# Editing a minibinder against a phage integrase family protein

The target was a phage integrase family protein from Terrimicrobium sacchariphilum.

Target sequence: MEEPEKGEPPKVILTVAQMKALLAAEMPVYMRSWIVLGGFAGIRTEELLRMTWNAVNLEEKEIHVSREAIKRTRGGMRERYVSMLPAVIRHSPQGQSGKIIPVARTTFHYHAKRIAKAVFNIEDGWPHNCLRHSFASYHLAMWEDSGKTAHQMGHTSPNMVHQNYARAVKKKEATEWWAL

Starting binder sequence: LSPGFQVLNLEDEEDQAVVRRLAEDVPDAAYAEFVEDDEGIEEVHIRSAKGGLLFYLDHDALDEER

In silico complex, binder last:
Amino acid sequence: MEEPEKGEPPKVILTVAQMKALLAAEMPVYMRSWIVLGGFAGIRTEELLRMTWNAVNLEEKEIHVSREAIKRTRGGMRERYVSMLPAVIRHSPQGQSGKIIPVARTTFHYHAKRIAKAVFNIEDGWPHNCLRHSFASYHLAMWEDSGKTAHQMGHTSPNMVHQNYARAVKKKEATEWWAL
Amino acid sequence: LSPGFQVLNLEDEEDQAVVRRLAEDVPDAAYAEFVEDDEGIEEVHIRSAKGGLLFYLDHDALDEER
């Protein structure tokens, strides 16, 4: 039996066309919330799974990623207020309350796999962390400030953001991403 | 649990038991592995035979499942 390939897999960064296709697809409202908040706000899936809509302040255009949402991360993740850039506001579902993703983890992963198949024609699961990788890449390419990108993502060091996401996408593509 | 389903890179027997229990509800699960990603987040991944990621949880979520 072949051993599974080990090591760090390549980061998947969504194209603008792929994100446009996701935004046009039919899906449960909580899966759309996940896609929008991951891809345009950079919030980790595990954080979103712990969050409620009380974290979202539309008047101040901020999302509070609290200590409860982060839990015990060894990577130095920080409690933070994430700015709601216009793309977040444009695409976020309206009138929601309670848990942002109000389903069991197995149900969430079931829908993610089916969305990846339907929209990306990928048979073997949702590409891991691709929404967060896309946020980081397009945010860094657009504003060229690894400190700001790191802060939005809850990172303690901008070096990790720069090393992982610098030059991952072009400025032209970032302009298109943020205009979606 | 089947001796063919391996939980790689995770030595704690209670954690392995939790992962095996979760995998019973994950169609096509072939193996699991403990990883640390490039952001330093510790996760357990449950994968298909071809290596596709079917399910995951971070270490805090794993503790909650005990």

All structures and binding effects described here were predicted by a model, and none was measured in an experiment.

Round 1. The edits D38->K and L53->K put lysines in two loops of the starting binder. Their predicted binding outlook was strongly negative. Binder D38 had formed a salt bridge with target K11 while sitting near the like charge of target E8. Reversing the charge swapped partners, so K38 paired with E8 and let go of K11. Binder K53 still lay against target H128, as the leucine had, while binder E39 lost its packing against target R132. Losing K11 or putting a charge in place of a greasy side chain could each have been costly. The starting sequence remained the working design.

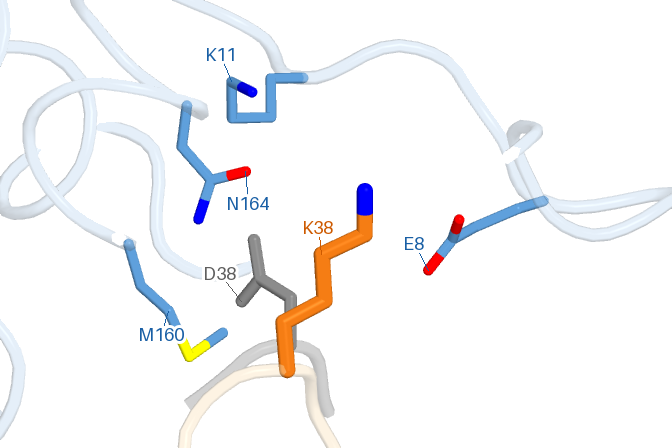
D38->K beside target E8 and K11, with the old side chain in gray, the new one in orange and target residues in blue. These views use one predicted model apiece and draw its polar contacts as dashes; the description keeps to bonds found in a majority of the models.

Round 2. Y31->R changed the binder's second strand and I41->K its third. For binding to the target, the pair was predicted to be detrimental. Binder Y31 had rested on target P4, whereas the arginine found no steady partner. Binder I41 had touched target R44 and M77, but the lysine kept only M77, plausibly because a positive charge is a poor neighbor for an arginine. Salt bridges from binder E42 to target R74 and from binder E43 to target R44 also disappeared. Neither edit was kept.

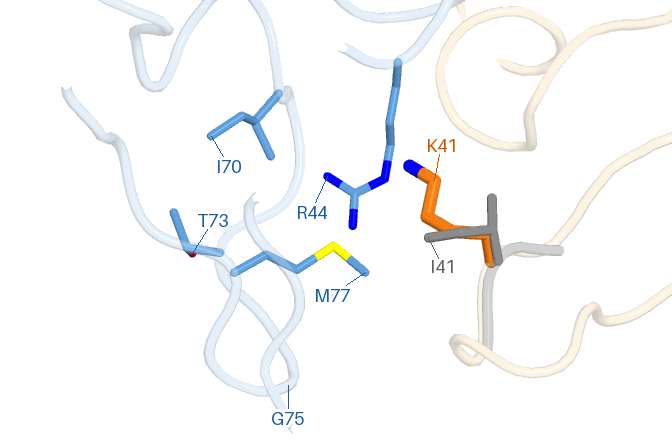
I41->K with target R44, T73 and M77.

Round 3. This round combined Y31->W in the binder's second strand, G51->R in a loop and Y56->F in the fourth strand. With these edits, the binder was expected to bind much less tightly. The model could not place it confidently, leaving only the old contacts as clues. Binder Y56 had nestled among target T45, E46, H109 and H128, with a hydrogen bond to T45. Phenylalanine lacks the hydroxyl for such a bond, but the bulkier ring at 31 or the loss of a flexible glycine could also have mattered. The working design stayed as it was.

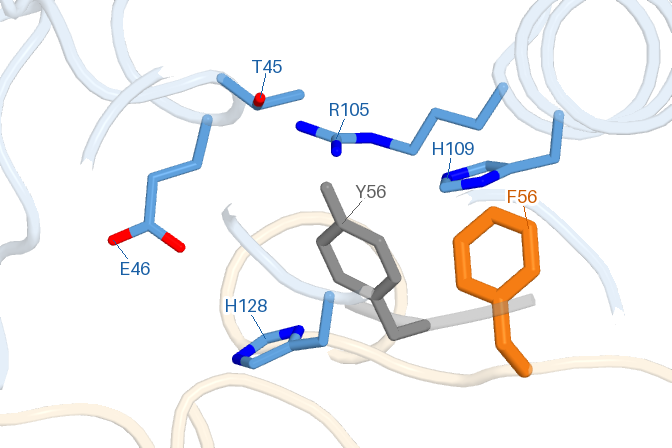
Y56->F among target T45, E46, R105, H109 and H128.

Round 4. D38->E lengthened an acidic loop residue, and E64->K reversed a charge in the binder's second helix. Our model estimated that these edits diminished binding. Binder E38 stayed close to the like charge of target E8 but lost the salt bridge to target K11, suggesting that reach mattered here as well as charge. Binder E64 had paired with target K71, and the lysine replacing it made no lasting contact. A new hydrogen bond from binder H59 to target R72 apparently did not compensate, and both edits were dropped.

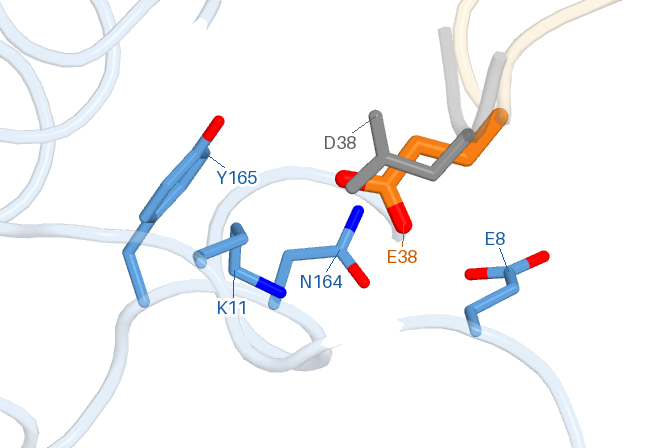
D38->E near target E8, K11, N164 and Y165.

Round 5. The binder received S48->H in a loop, F55->T in the fourth strand and D60->W in the second helix. The computed outlook for binding was strongly negative, and no reliable pose emerged. Binder F55 had covered target R105, T106 and H109, a helical surface that a small threonine would probably fill poorly. Binder D60 had leaned on target K71 and hydrogen bonded to the backbone of target R72, in a basic loop that seems better suited to an acid than a bulky ring. Binder S48 had no steady contact to lose. All three edits were discarded.

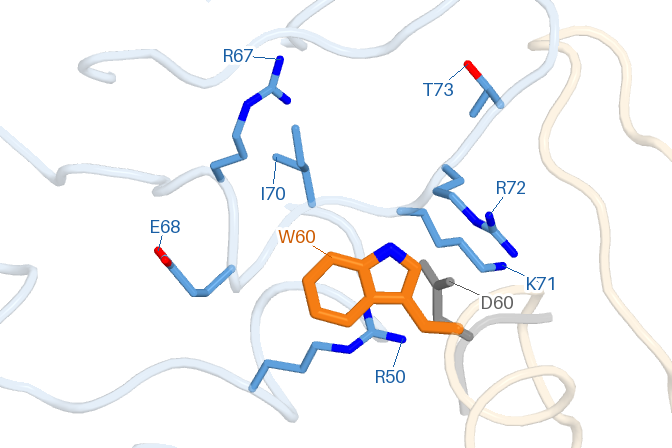
D60->W beside target K71, R72 and T73.

Round 6. S48->H returned, this time with the loop edit E39->W and the helix edit D60->E. The combination was predicted to be highly detrimental to binding, and again the binder's position was uncertain. Binder E39 had formed salt bridges with target R44 and R132 and a hydrogen bond with target H155. Tryptophan cannot supply that negative charge, making it a reasonable suspect, although the other edits were not tested separately. The working design was unchanged.

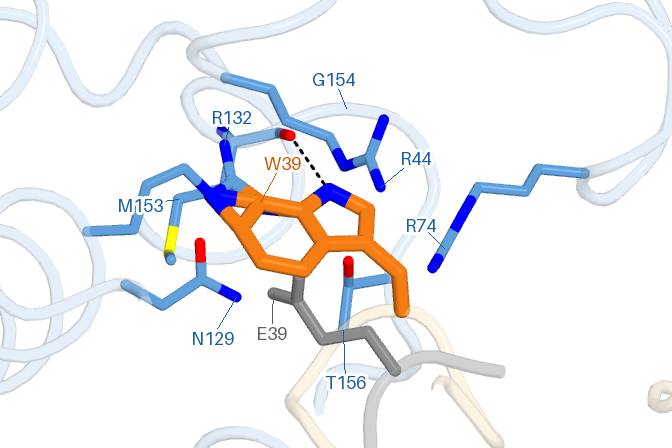
E39->W with target R44, R74, N129 and R132.

Round 7. E11->P altered a binder loop, E42->L the third strand and F55->M the fourth. With these edits, the binder was expected to bind more tightly. Binder M55 kept the phenylalanine's contacts with target R105, T106 and H109, so a flexible hydrophobic chain appeared able to replace the ring. Binder L42 gave up the salt bridge to target R74 but still lay against it, and binder P11 only grazed target E2. Elsewhere, binder D25 and F34 gained packing against target T106 and P4, respectively, and binder D58 switched its salt bridge from target R50 to R44, which binder E43 released. No single edit could take the credit, and all three entered the working design.

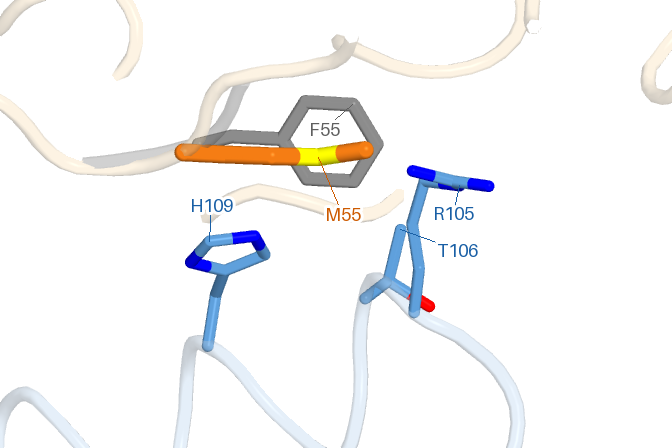
F55->M against target R105, T106 and H109.

Round 8. E36->W changed the binder's second strand, while L54->R and M55->P changed neighbors in the fourth. Our model estimated that the set greatly diminished binding, and it offered no trustworthy pose. Proline lacks a backbone NH and often disrupts strands, so it may have disturbed the segment facing target R105, T106 and H109. Binder L54 had sat by target K113, an unpromising place for another positive charge. Binder E36 had only brushed target P4, E5 and K6. None of these edits was carried forward.

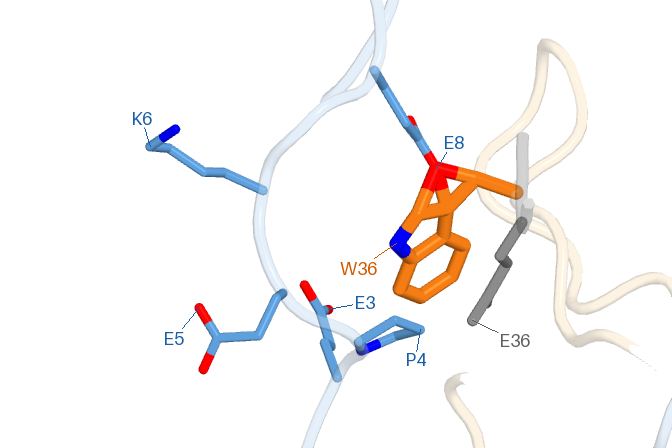
E36->W near target P4, E5 and K6.

Round 9. P3->E changed a loop near the binder's N terminus, and F34->L changed its second strand. The predicted binding outlook was positive. Position 3 made no steady target contact before or after, and binder L34 actually lost the phenylalanine's packing against target M1 and P4. Binder D58 regained its salt bridge to target R50, but contacts at the edited positions did not explain the improvement. Both edits joined the working design.

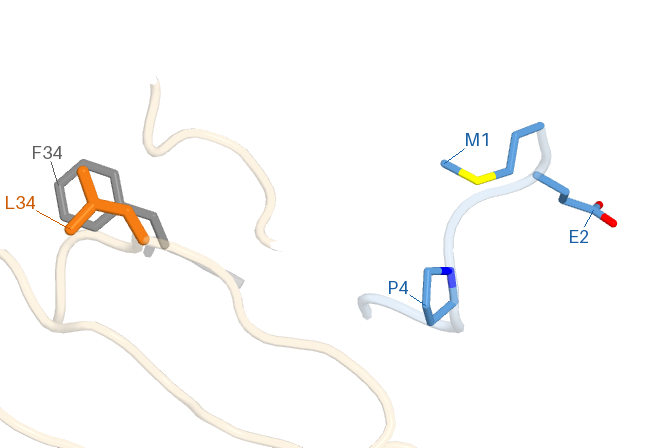
F34->L beside target M1, E2 and P4.

Round 10. D28->F in a binder loop was paired with Y56->H in the fourth strand. For binding to the target, these edits were modelled as detrimental. Binder H56 retained the backbone hydrogen bond to target H109 and the packing against target H109 and H128. It lost the tyrosine's hydrogen bond and packing with target T45, suggesting that the smaller ring filled the site less well. Binder F28 made no steady contact where D28 had skimmed target K113. Salt bridges from binder D58 to target R50 and from binder E64 to target R105 also vanished. The pair was set aside.

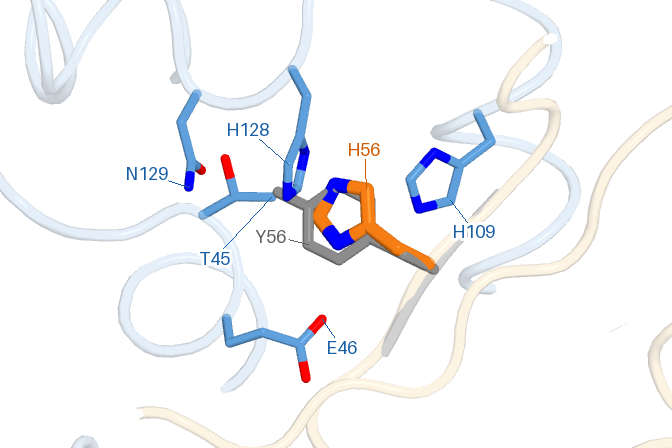
Y56->H among target T45, E46, H109 and H128.

Round 11. The edits were Q6->P in the binder's first strand, E39->F in a loop and M55->H in the fourth strand. With them, the binder was expected to bind far less tightly. Its pose shifted: binder E39 had engaged target R132, H155 and M160, but F39 lay against a different patch that included target F108, A112 and W126. Binder H55 lost the methionine's hold on the target helix, and the salt bridges from binder D38 and D58 to target K11 and R50 broke. The new hydrophobic contacts seemed a poor trade for the original arrangement, and the edits were not kept.

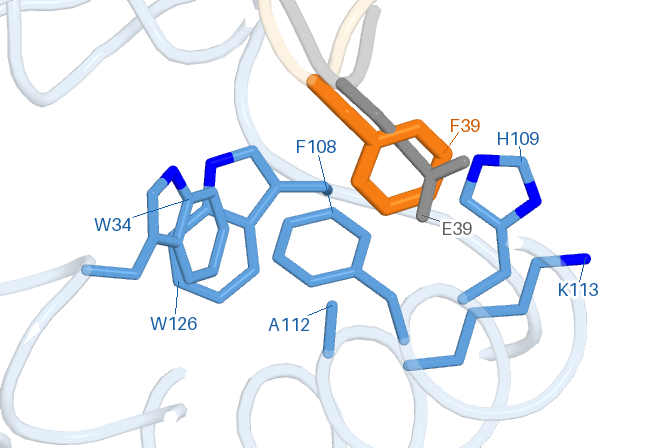
E39->F with target F108, H109, A112, K113 and W126, shown with the old binder laid onto the new pose.

Round 12. E43->H and Y56->L altered the binder's third and fourth strands, and A61->T its second helix. Our model estimated that they sharply reduced binding, and it could not settle on a placement. Binder E43 had hydrogen bonded to target H128, which binder Y56 also touched, so the edits may have weakened that site from both sides. Leucine offers neither tyrosine's flat ring nor its hydroxyl. Binder A61 had only light contacts, including target R50 and K71. The working design stayed the same.

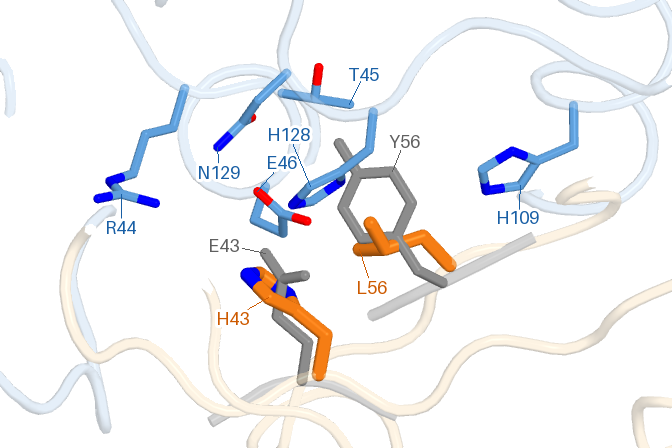
Y56->L and E43->H around target R44, T45, H109 and H128.

Round 13. A49->E and G52->H both fell in the loop before the binder's fourth strand. Their computed binding outlook was roughly neutral. Binder E49, like the alanine, had no steady target partner. Binder H52 settled against target D124, which the glycine had scarcely reached, but the added contact brought no evident benefit in this pairing. Neither edit was adopted in this round.

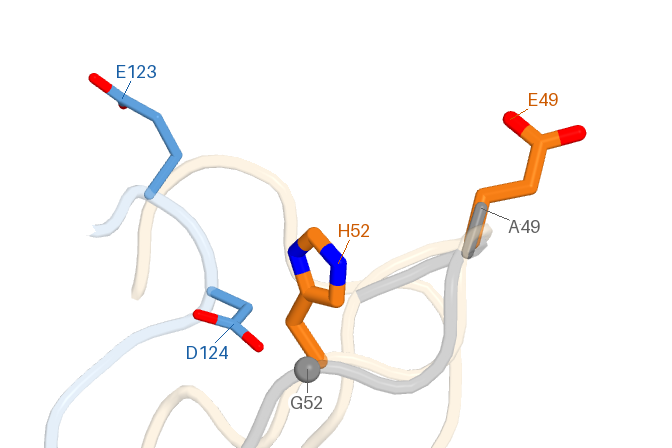
G52->H and A49->E with target E123 and D124.

Round 14. L54->V and L57->A trimmed the binder's fourth strand, while E64->P changed its second helix. For binding, the trio was predicted to be severely detrimental. In the working design, binder E64 formed salt bridges with target R50, K71 and R105. Proline made none of them and may also have distorted the helix, since neighboring binder E65 lost its own bridge to R105. Binder V54 and A57 kept the same target partners as the leucines. The contacts therefore pointed toward the proline, though the smaller strand residues could have contributed. All three were rejected.

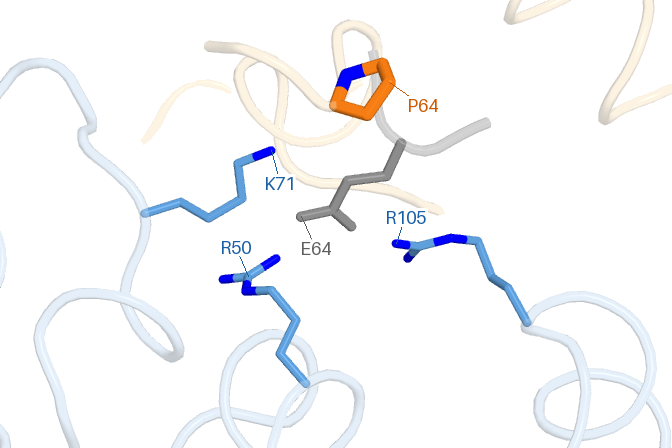
E64->P beside target R50, K71 and R105.

Round 15. V18->T in the binder's first helix came with G52->H in a loop and D58->H in the fourth strand. With these edits, the binder was expected to bind more tightly. Binder D58 had bridged to target R44 and R50, but it also sat against the negative charge of target E46. Histidine gave up those bridges, kept the packing and backbone hydrogen bond with E46, and reached target M77. Relief of repulsion is a plausible explanation, since binder T18 had no steady contact and the packing of binder H52 on target D124 had shown no clear benefit in round 13. Still, D58->H was never tested alone. Elsewhere, binder E39 regained a bridge to target R44, while binder E39 and Y56 lost their hydrogen bonds to target H155 and T45. All three edits were kept.

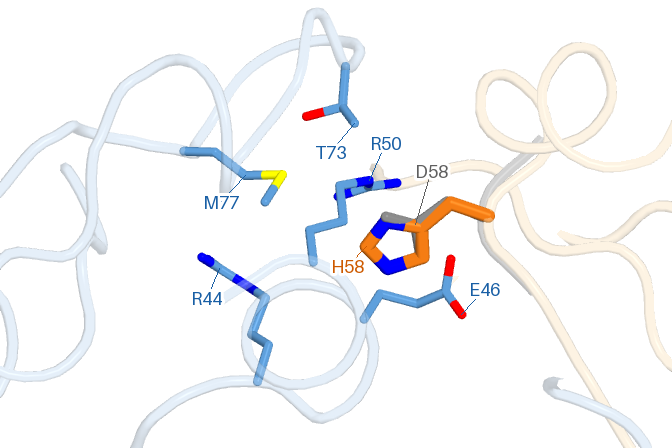
D58->H among target R44, E46, R50 and M77.

The design from round 15 was the best overall, carrying P3->E, E11->P, V18->T, F34->L, E42->L, G52->H, F55->M and D58->H. It was predicted to bind far better than the starting design, with a confidently modelled interface.

Final binder sequence: LSEGFQVLNLPDEEDQATVRRLAEDVPDAAYAELVEDDEGILEVHIRSAKGHLLMYLHHDALDEER

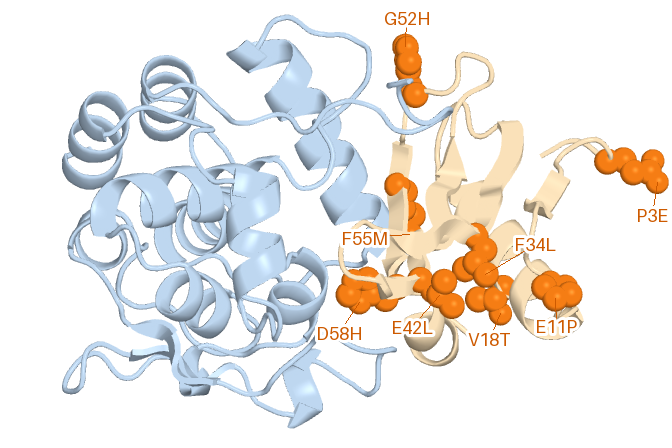
The final complex, with the target in pale blue, the binder in pale orange and side chains that differ from the start as orange spheres.

Against this target, the predictions favor a binder whose fourth strand supplies the central packing. That means a sizeable hydrophobic side chain such as methionine at 55 against target R105, T106 and H109, tyrosine at 56 against target H109 and H128, and leucine at 57 against target R105. Binder I41 extends the packing to target R44 and M77, while binder E43 and L53 engage target H128. At binder position 58, the best design places histidine instead of an acid beside target E46.

Around that center, the predictions favor acids facing the target's basic residues: binder D38 for target K11, binder E39 for target R44 and R132, and binder D63, E64 and E65 for the patch of target R50, K71 and R105. Because edits always came in groups, these preferences are inferences. The changes to avoid, judging by the designs predicted to bind worse, are lysine at binder positions 38, 41 or 64, an aromatic ring at 39, replacement of Y56, a polar residue at 55, and proline within the strands or the contacting helix.